Interviewer: The target is cell division protein ZapA from Erythrobacteraceae.

Target sequence: MSEVKLLIGGREYMVACAEGEEAHVARLGETVDAKLQQLGSNLTARDAQNLLFAALLLADELHEQRGGASVDREEEVKRLRAALQDAEVDAAAARAEIETARRELDELRAKPGAGSPAPDLFRDPGLAPALERFADLLENCAEKLESKAAAH

Starting minibinder sequence: MSEEEEEEELAELLEIIEIIMQFLVVFAIFKELIAWMQEVIEEAEKEVDEEGNEEEKEELKQMKKLLKILVRVADNLGEREKKALKKILKKKK

The two are predicted to dock like this:
Amino acid sequence: MSEVKLLIGGREYMVACAEGEEAHVARLGETVDAKLQQLGSNLTARDAQNLLFAALLLADELHEQRGGASVDREEEVKRLRAALQDAEVDAAAARAEIETARRELDELRAKPGAGSPAPDLFRDPGLAPALERFADLLENCAEKLESKAAAH
Amino acid sequence: MSEEEEEEELAELLEIIEIIMQFLVVFAIFKELIAWMQEVIEEAEKEVDEEGNEEEKEELKQMKKLLKILVRVADNLGEREKKALKKILKKKK
């Protein structure tokens, strides 16, 4: 059993892995850290840790299913990288929607008038649509996860 | 298990991880927006309580109600994500 040091969100995590899995686990940690950097300052340490543990548990479960007496590690890593790339392509439209929602939030927060009387803020025609878009995006993500949880 | 079935299972697993990451990104943005609205409402409440007319007081009341609904939506969706993830992890066990 080997250990790999991961740097995620500016924190170090020591993660146990099977021998020969160090590069794969390190790459997975880099992917998680990159996604956390996209989130900015509002993500908690608990959220980051939960995402890391979920990713590692899923990867570990998958590795156990593939564990035979004779496994070609180099080919396995290549297949995982290809599968990750395909999954990222499939998610590209969802990411574009998320980026649009982030821009809308930044525009709302940049507006002068945060110190204005409440009626001016509440009359902003962009507020209700932005709120609905964020809620819809969250709903869509939750539904996708629930669908995956129901499928084999 | 064939190599095609293993590759399909791997792709599905990585897709689940990506969906979780997307949820966390949007969830953080949504909570940030809620926190910002709470700050604005609290500042406006000081002004409306001192100098506001009845129309301004009613509008503030409606925004407080909206904020309560948004917090409840966020809590519900957060619990749904957590529950779905636990179920996925149990299936892989």
């Amino acid at each position: 059993m080997s250990e790999v040091k991961l740097l995620i969100g500016g924190r170090e995590y020591m993660v146990a892995c099977a021998e020969g899995e160090e590069a794969h686990v390190a790459r997975l940690g880099e992917t998680v850290d990159a996604k956390l950097q996209q989130l900015g300052s509002n993500l908690t340490a608990r959220d980051a840790q939960n995402l890391l543990f979920a990713a590692l548990l899923l990867a570990d479960e998958l590795h156990e299913q593939r564990g035979g007496a004779s496994v070609d590690r180099e080919e396995e890593v290549k297949r995982l990288r290809a599968a990750l790339q395909d999954a990222e392509v499939d998610a590209a439209a969802a990411r574009a929607e998320i980026e649009t929602a982030r821009r809308e939030l930044d525009e709302l927060r940049a507006k002068p008038g945060a110190g204005s009387p409440a009626p001016d803020l509440f009359r902003d025609p962009g507020l209700a649509p932005a709120l609905e878009r964020f809620a819809d995006l969250l709903e869509n993500c939750a539904e996708k996860l629930e669908s995956k949880a129901a499928a084999h | 298990m064939s190599e095609e079935e293993e590759e399909e299972e791997l792709a599905e697993l990585l897709e689940i991880i990506e969906i979780i990451m997307q949820f966390l990104v949007v969830f953080a943005i949504f909570k940030e927006l809620i926190a910002w609205m709470q700050e604005v409402i609290e500042e406006a409440e000081k002004e409306v309580d001192e100098e506001g007319n009845e129309e301004e007081k009613e509008e503030l009341k409606q925004m407080k109600k909206l904020l309560k609904i948004l917090v409840r939506v966020a809590d519900n969706l957060g619990e749904r994500e957590k529950k779905a993830l636990k179920k996925i992890l149990k299936k892989k066990k």

Designer: Every complex here is a model, so structures and binding outcomes alike are computed, not measured.

Interviewer: The first variant makes two swaps in the binder, L13I and V25W. What happens?

Designer: It is predicted to bind more tightly and becomes the reference, the design that the next variant builds on and is compared with. In the binder's first helix, Ile13 keeps the old contact with target Leu58. Trp25 meets target Leu39 and Ile98, as valine did, and also reaches Arg95. The broad ring may cover more surface, though neither swap is tested alone.

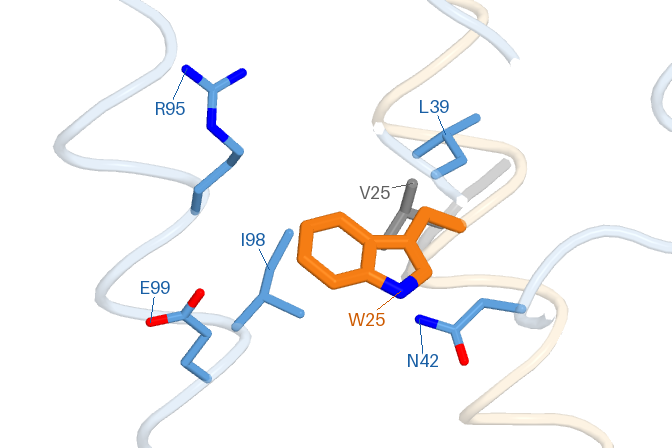
Close-up of V25W near target Leu39, Arg95 and Ile98, with the old side chain gray, the new one orange and target residues blue. Each close-up shows one of several predicted models, with close polar atoms joined by dashes; the text counts only contacts that most of the models share.

Interviewer: What about L24P with L89A?

Designer: The predicted effect is strongly negative, with no reliable placement of the binder. Its Leu24 lay against target Leu43, while Leu89 only grazed Leu57. Proline in mid-helix breaks backbone hydrogen bonding, making it the likelier cause.

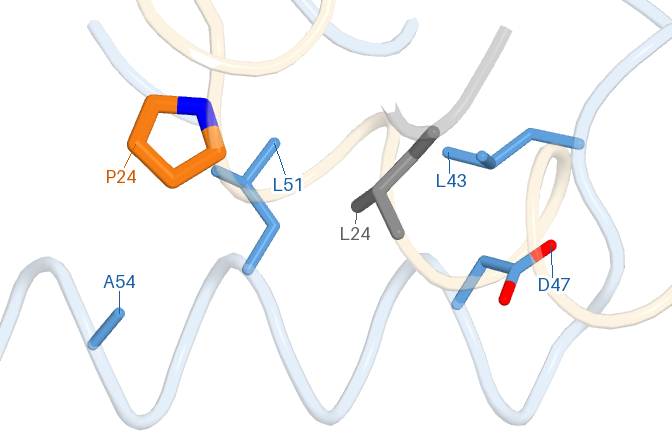
L24P, overlaid on the earlier pose, near target Leu43 and Leu51.

Interviewer: And M63Q, in the second helix?

Designer: This is predicted to bind more tightly and is carried forward. Methionine touched target Ala118 and Phe122. In a shifted pose, glutamine retains Phe122, adds Asp120 and hydrogen-bonds to the backbone of Pro119 and Leu121. Its amide can satisfy exposed backbone groups, which plausibly explains the gain.

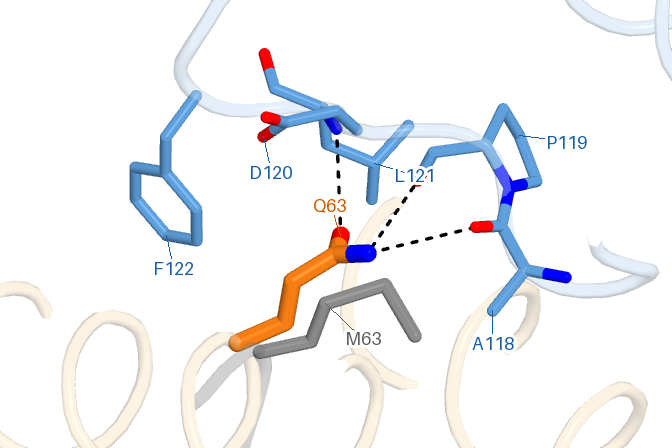
M63Q near target Pro119, Leu121 and Phe122, with the old binder overlaid on the new pose.

Interviewer: How do E4K, Q22N and V26A fare together?

Designer: They are predicted to bind much more weakly, and no convincing complex emerges. Binder Glu4 had no lasting contact, Gln22 met target Cys141, and Val26 sat against Phe134 and Leu138. Shortening two interface residues at once may cost too much, but this variant cannot apportion blame.

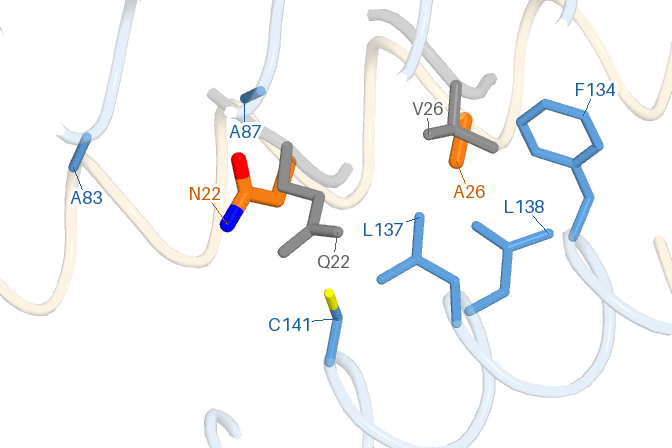
V26A and Q22N near target Phe134, Leu138 and Cys141.

Interviewer: Next come I29T, F30H and E59P.

Designer: The predicted effect is sharply negative, with the pose uncertain. Binder Ile29 touched target Phe134, and Phe30 touched Leu131, Phe134 and Leu138. Polar replacements probably suit that oily patch poorly. Glu59 had no stable partner, but proline there could distort the second helix.

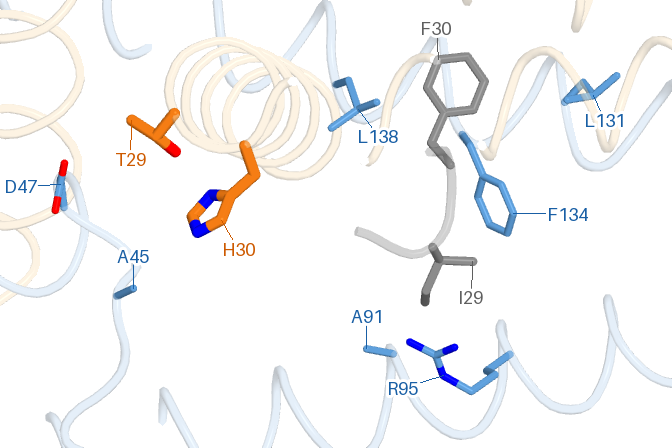
F30H and I29T, overlaid on the earlier pose, near target Leu131, Phe134 and Leu138.

Interviewer: What do W25S and Q63W do?

Designer: The pair is predicted to bind more weakly. Binder Trp63 touches target Phe122 and Leu127 but gives up glutamine's backbone hydrogen bonds, a plausible cost. Ser25 meets target Ile98, whereas Trp25 has no consistent contact in the current reference. The pose also moves, blurring each swap's share.

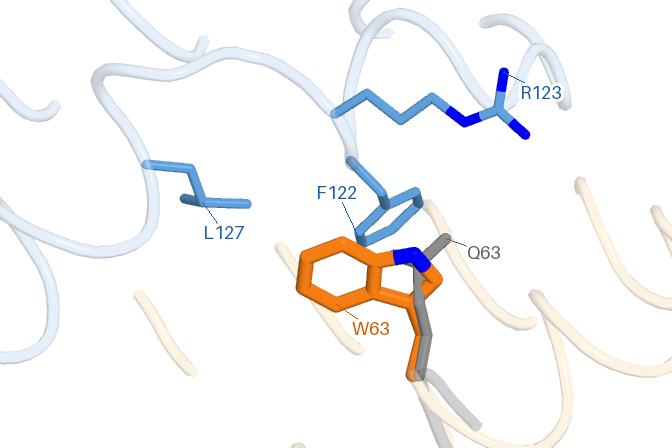
Q63W near target Phe122, Arg123 and Leu127, with the old binder overlaid on the new pose.

Interviewer: And R80L with E81R?

Designer: The predicted effect is negative. Binder Arg80 formed salt bridges with target Glu139 and Glu146 and touched Ala142, while Glu81 rested against Leu145. Neither replacement holds a contact. Losing the charge pairing with those glutamates may be part of the cost.

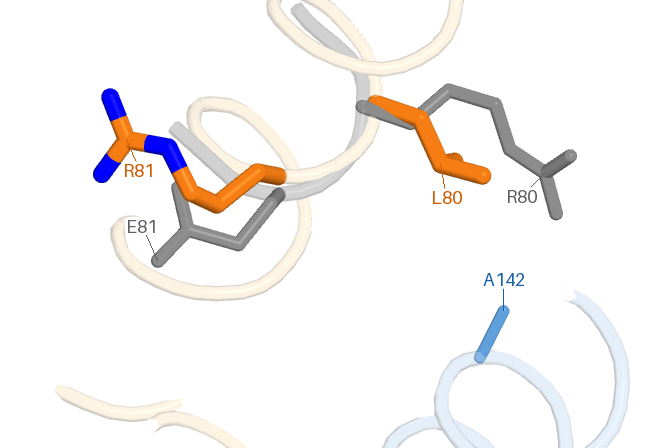
R80L and E81R near target Ala142, with the old binder overlaid on the new pose.

Interviewer: How about F30Y with L77H?

Designer: This variant is predicted to bind far more weakly and has no dependable pose. Binder Phe30 and Leu77 both touched target Leu138, one from each helix. A hydroxyl and an imidazole need hydrogen-bond partners, which this hydrophobic surface probably cannot supply.

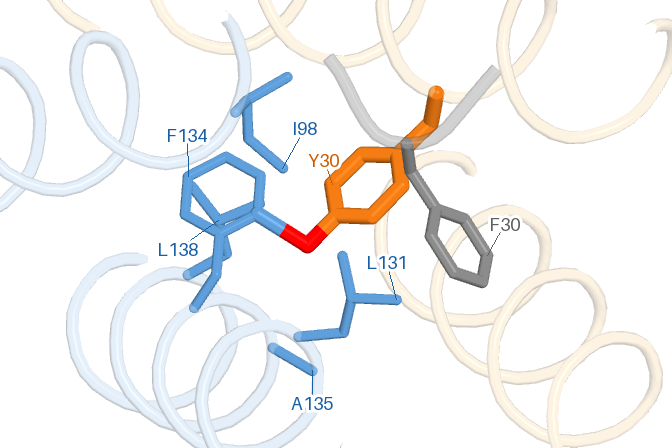
F30Y near target Leu131, Phe134 and Leu138.

Interviewer: What comes of L14I and W36Y?

Designer: The predicted effect is heavily negative, leaving the binder's position unresolved. Its Leu14 touched target Leu80, and Trp36 spanned Leu105 and Leu121. Tyrosine's smaller ring may bridge those leucines poorly, although isoleucine's different branching could also matter.

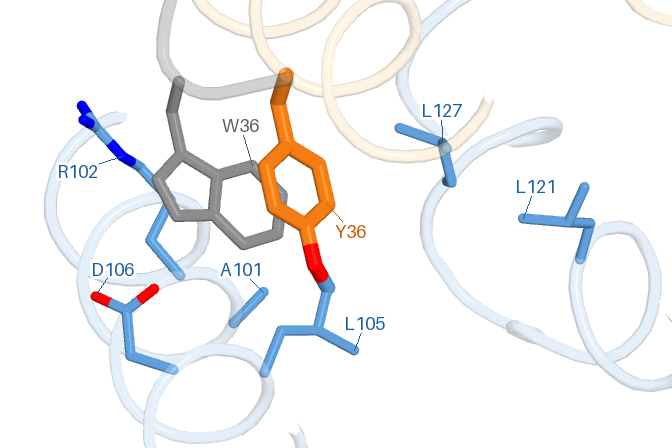
W36Y near target Leu105, Leu121 and Leu127.

Interviewer: What does Q22N do alone?

Designer: It is predicted to bind more weakly. One methylene shorter, binder Asn22 only brushes target Cys141, and as the pose shifts, binder Phe30 loses target Leu131. Reach seems to matter here. The loss is milder than with E4K and V26A alongside, so Q22N explains only part of that earlier result.

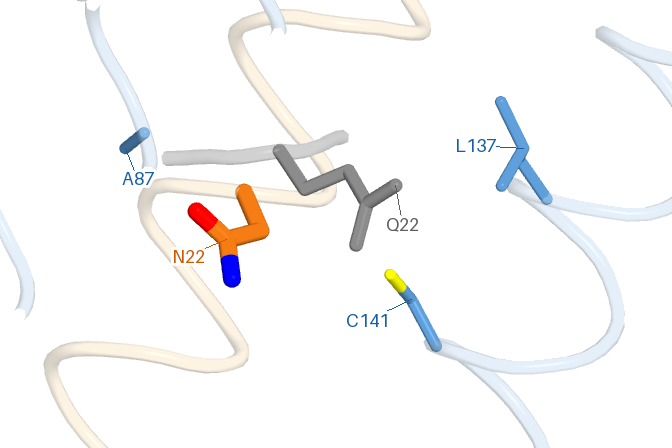
Q22N near target Ala87, Leu137 and Cys141.

Interviewer: Now E4K, A11L and L67I?

Designer: The predicted effect is positive, and all three enter the reference. Binder positions 4 and 11 previously had no lasting contacts. Now Lys4 forms a salt bridge with target Glu76, and Leu11 reaches Ala83 and Leu84. Position 67 skims target Phe122 either way. The new charge pair and hydrophobic contact could both contribute, though the pose changes too.

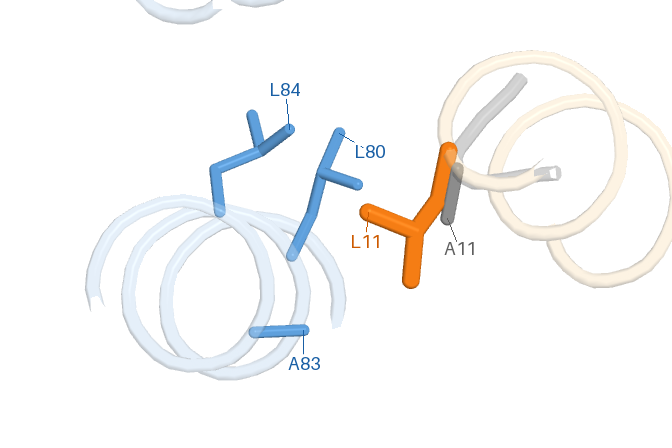
A11L near target Leu80, Ala83 and Leu84, with the old binder overlaid on the new pose.

Interviewer: And R80L by itself?

Designer: It is predicted to bind more weakly. In this reference, binder Arg80 touches target Ala142 and pairs with Glu146. Leucine does neither, and the pose shifts. With the swap isolated, there is better reason to infer that this acidic stretch favors a long, positive side chain.

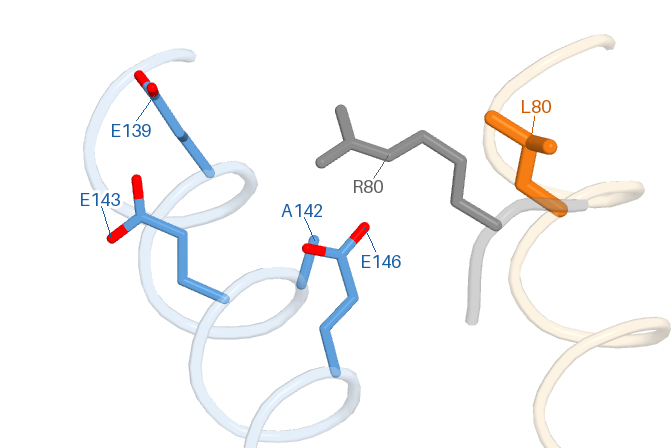
R80L near target Glu139, Ala142 and Glu146.

Interviewer: What about E18W, L33A and I88G?

Designer: A large negative effect is predicted. Binder Trp18 lies against target Ala48 and Leu52, giving up glutamate's salt bridge with Arg95. Ala33 retains only faint contact with target Leu105 and Leu131, where leucine also reached Leu127 and Phe134. Gly88 loses target Lys148, hardly meets Ala149 and may loosen its helix. Any of these could hurt.

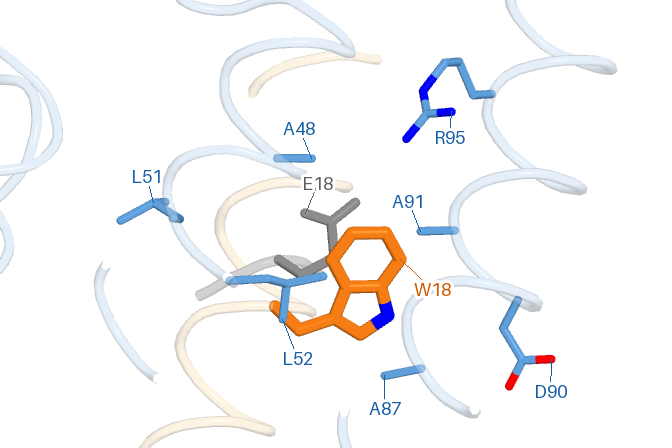
E18W near target Ala48, Leu52 and Arg95.

Interviewer: How does E7A with L33F compare?

Designer: It is predicted to bind more tightly and becomes the reference. Binder Phe33 keeps target Leu105, Leu127 and Leu131, and trades Phe134 for Leu108 and Arg109. Ala7 has less contact with target Leu80 than glutamate had. The larger ring filling a leucine-rich site is an appealing explanation, but it isn't isolated.

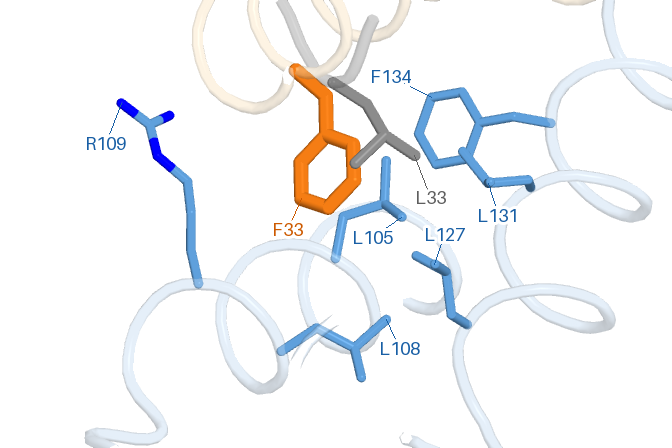
L33F near target Leu105, Leu108, Arg109, Leu127 and Leu131.

Interviewer: And L14I paired with K92L?

Designer: The predicted effect is about neutral, so the reference stays. Binder position 14 exchanges target Ala55 for Ala48. Leu92 gains contact and a backbone hydrogen bond with target Lys35, while binder Arg80 and Lys91 each lose a contact. That L14I is tolerated here casts suspicion on its earlier partner, W36Y, though the reference has since changed.

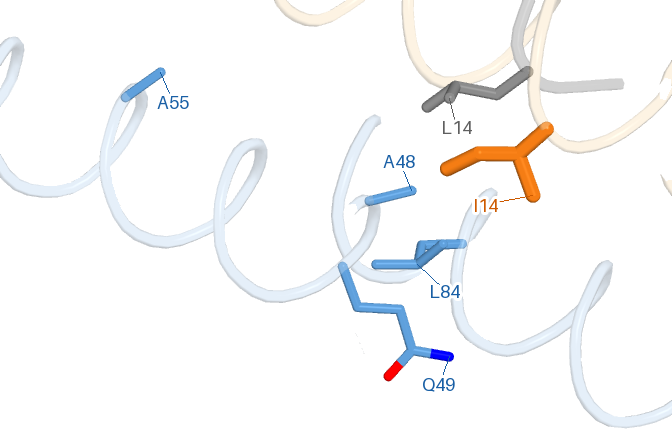
L14I near target Ala48, Ala55 and Leu84.

Interviewer: What happens with I16W, W25K and K92N?

Designer: They are predicted to bind much more weakly. Binder Trp16 still meets target Lys148, and position 92 has no steady partner before or after. Lys25 loses tryptophan's contacts with target Arg95 and Ile98, and its charge might be unwelcome near that arginine. The pose also shifts, with binder Ile88 losing target Leu145 and Lys148.

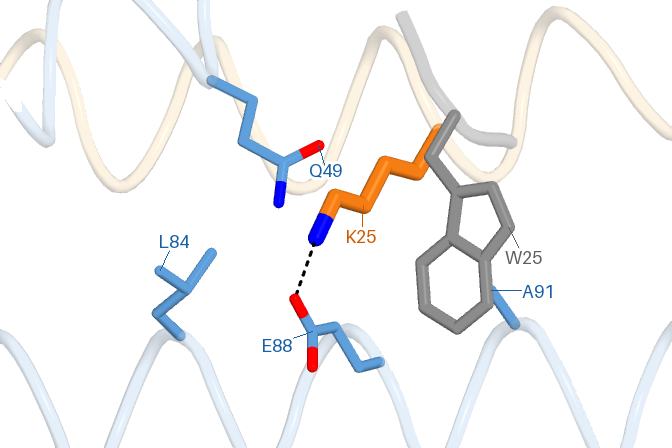
W25K near target Leu84, Glu88 and Ala91, with the old binder overlaid on the new pose.

Interviewer: And L77K?

Designer: The predicted effect is negative. Binder Leu77 nestled against target Leu138 and Glu139, whereas lysine holds neither in the shifted pose. Despite the nearby acid, the position appears to need hydrophobic packing, consistent with the earlier histidine variant.

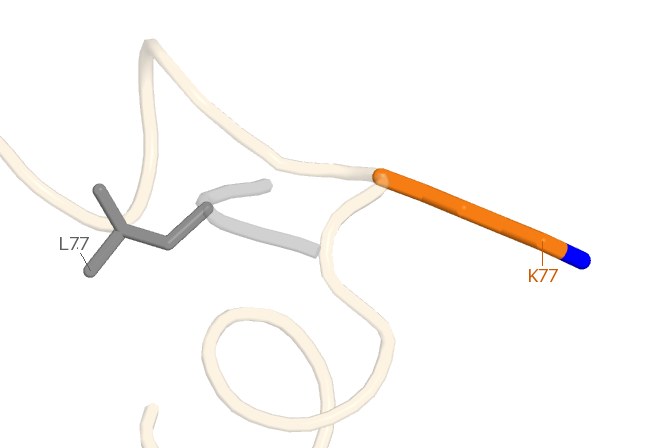
L77K, with the old binder overlaid on the new pose and no target residue near enough to draw.

Interviewer: What about M21D with V26A?

Designer: The variant is predicted to bind more tightly, and both swaps stay. Binder Met21 only grazed target Tyr13 and Arg95, while Asp21 forms a salt bridge with Arg95. Ala26 loses target Leu137 but keeps Ile98, Phe134 and Leu138. The new charge pair may drive the gain. V26A also appeared in a much poorer variant, so its own effect remains uncertain.

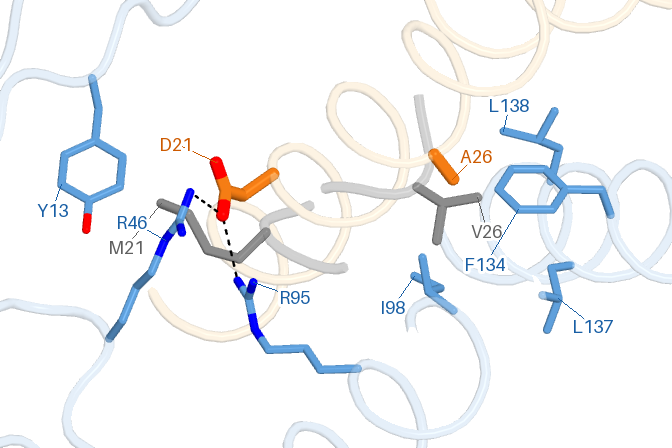
V26A and M21D near target Arg95, Ile98, Phe134 and Leu138.

Interviewer: Which design is best overall?

Designer: That last one, which is predicted to bind far more tightly than the start, with a confidently modeled interface. It carries E4K, E7A, A11L, L13I, M21D, V25W, V26A, L33F, M63Q and L67I.

Final sequence: MSEKEEAEELLEILEIIEIIDQFLWAFAIFKEFIAWMQEVIEEAEKEVDEEGNEEEKEELKQQKKLIKILVRVADNLGEREKKALKKILKKKK

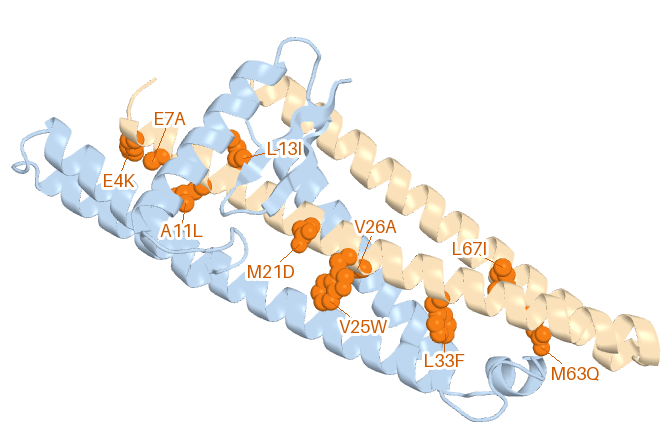
The final complex, with the target pale blue, the binder pale orange and side chains that differ from the start as orange spheres.

Interviewer: So what does this target want from a binder?

Designer: The predictions favor hydrophobic coverage flanked by matched charges. Binder Phe23, Phe27, Ile29, Phe30, Leu70 and Leu77 cover the target stretch from Leu131 to Cys141. Large aromatics appear to suit binder position 25, near target Arg95 and Ile98, and positions 33 and 36, among the target's leucines and Arg109. Binder Leu11 adds contact with target Leu84.

Among polar residues, single swaps support binder Arg80 facing target Glu139 and Glu146, glutamine at 22 for reach, and glutamine at 63, whose backbone hydrogen bonds are absent from the final model. Combined swaps suggest acids at binder positions 18 and 21 for target Arg95, and lysine at 4 for Glu76.

The predictions disfavor lysine at binder position 77, asparagine at 22 and leucine at 80. With less certainty, since these swaps came in groups, they also argue against prolines within the helices, polar groups at 29 and 30, and smaller side chains at 25, 33, 36 and 88.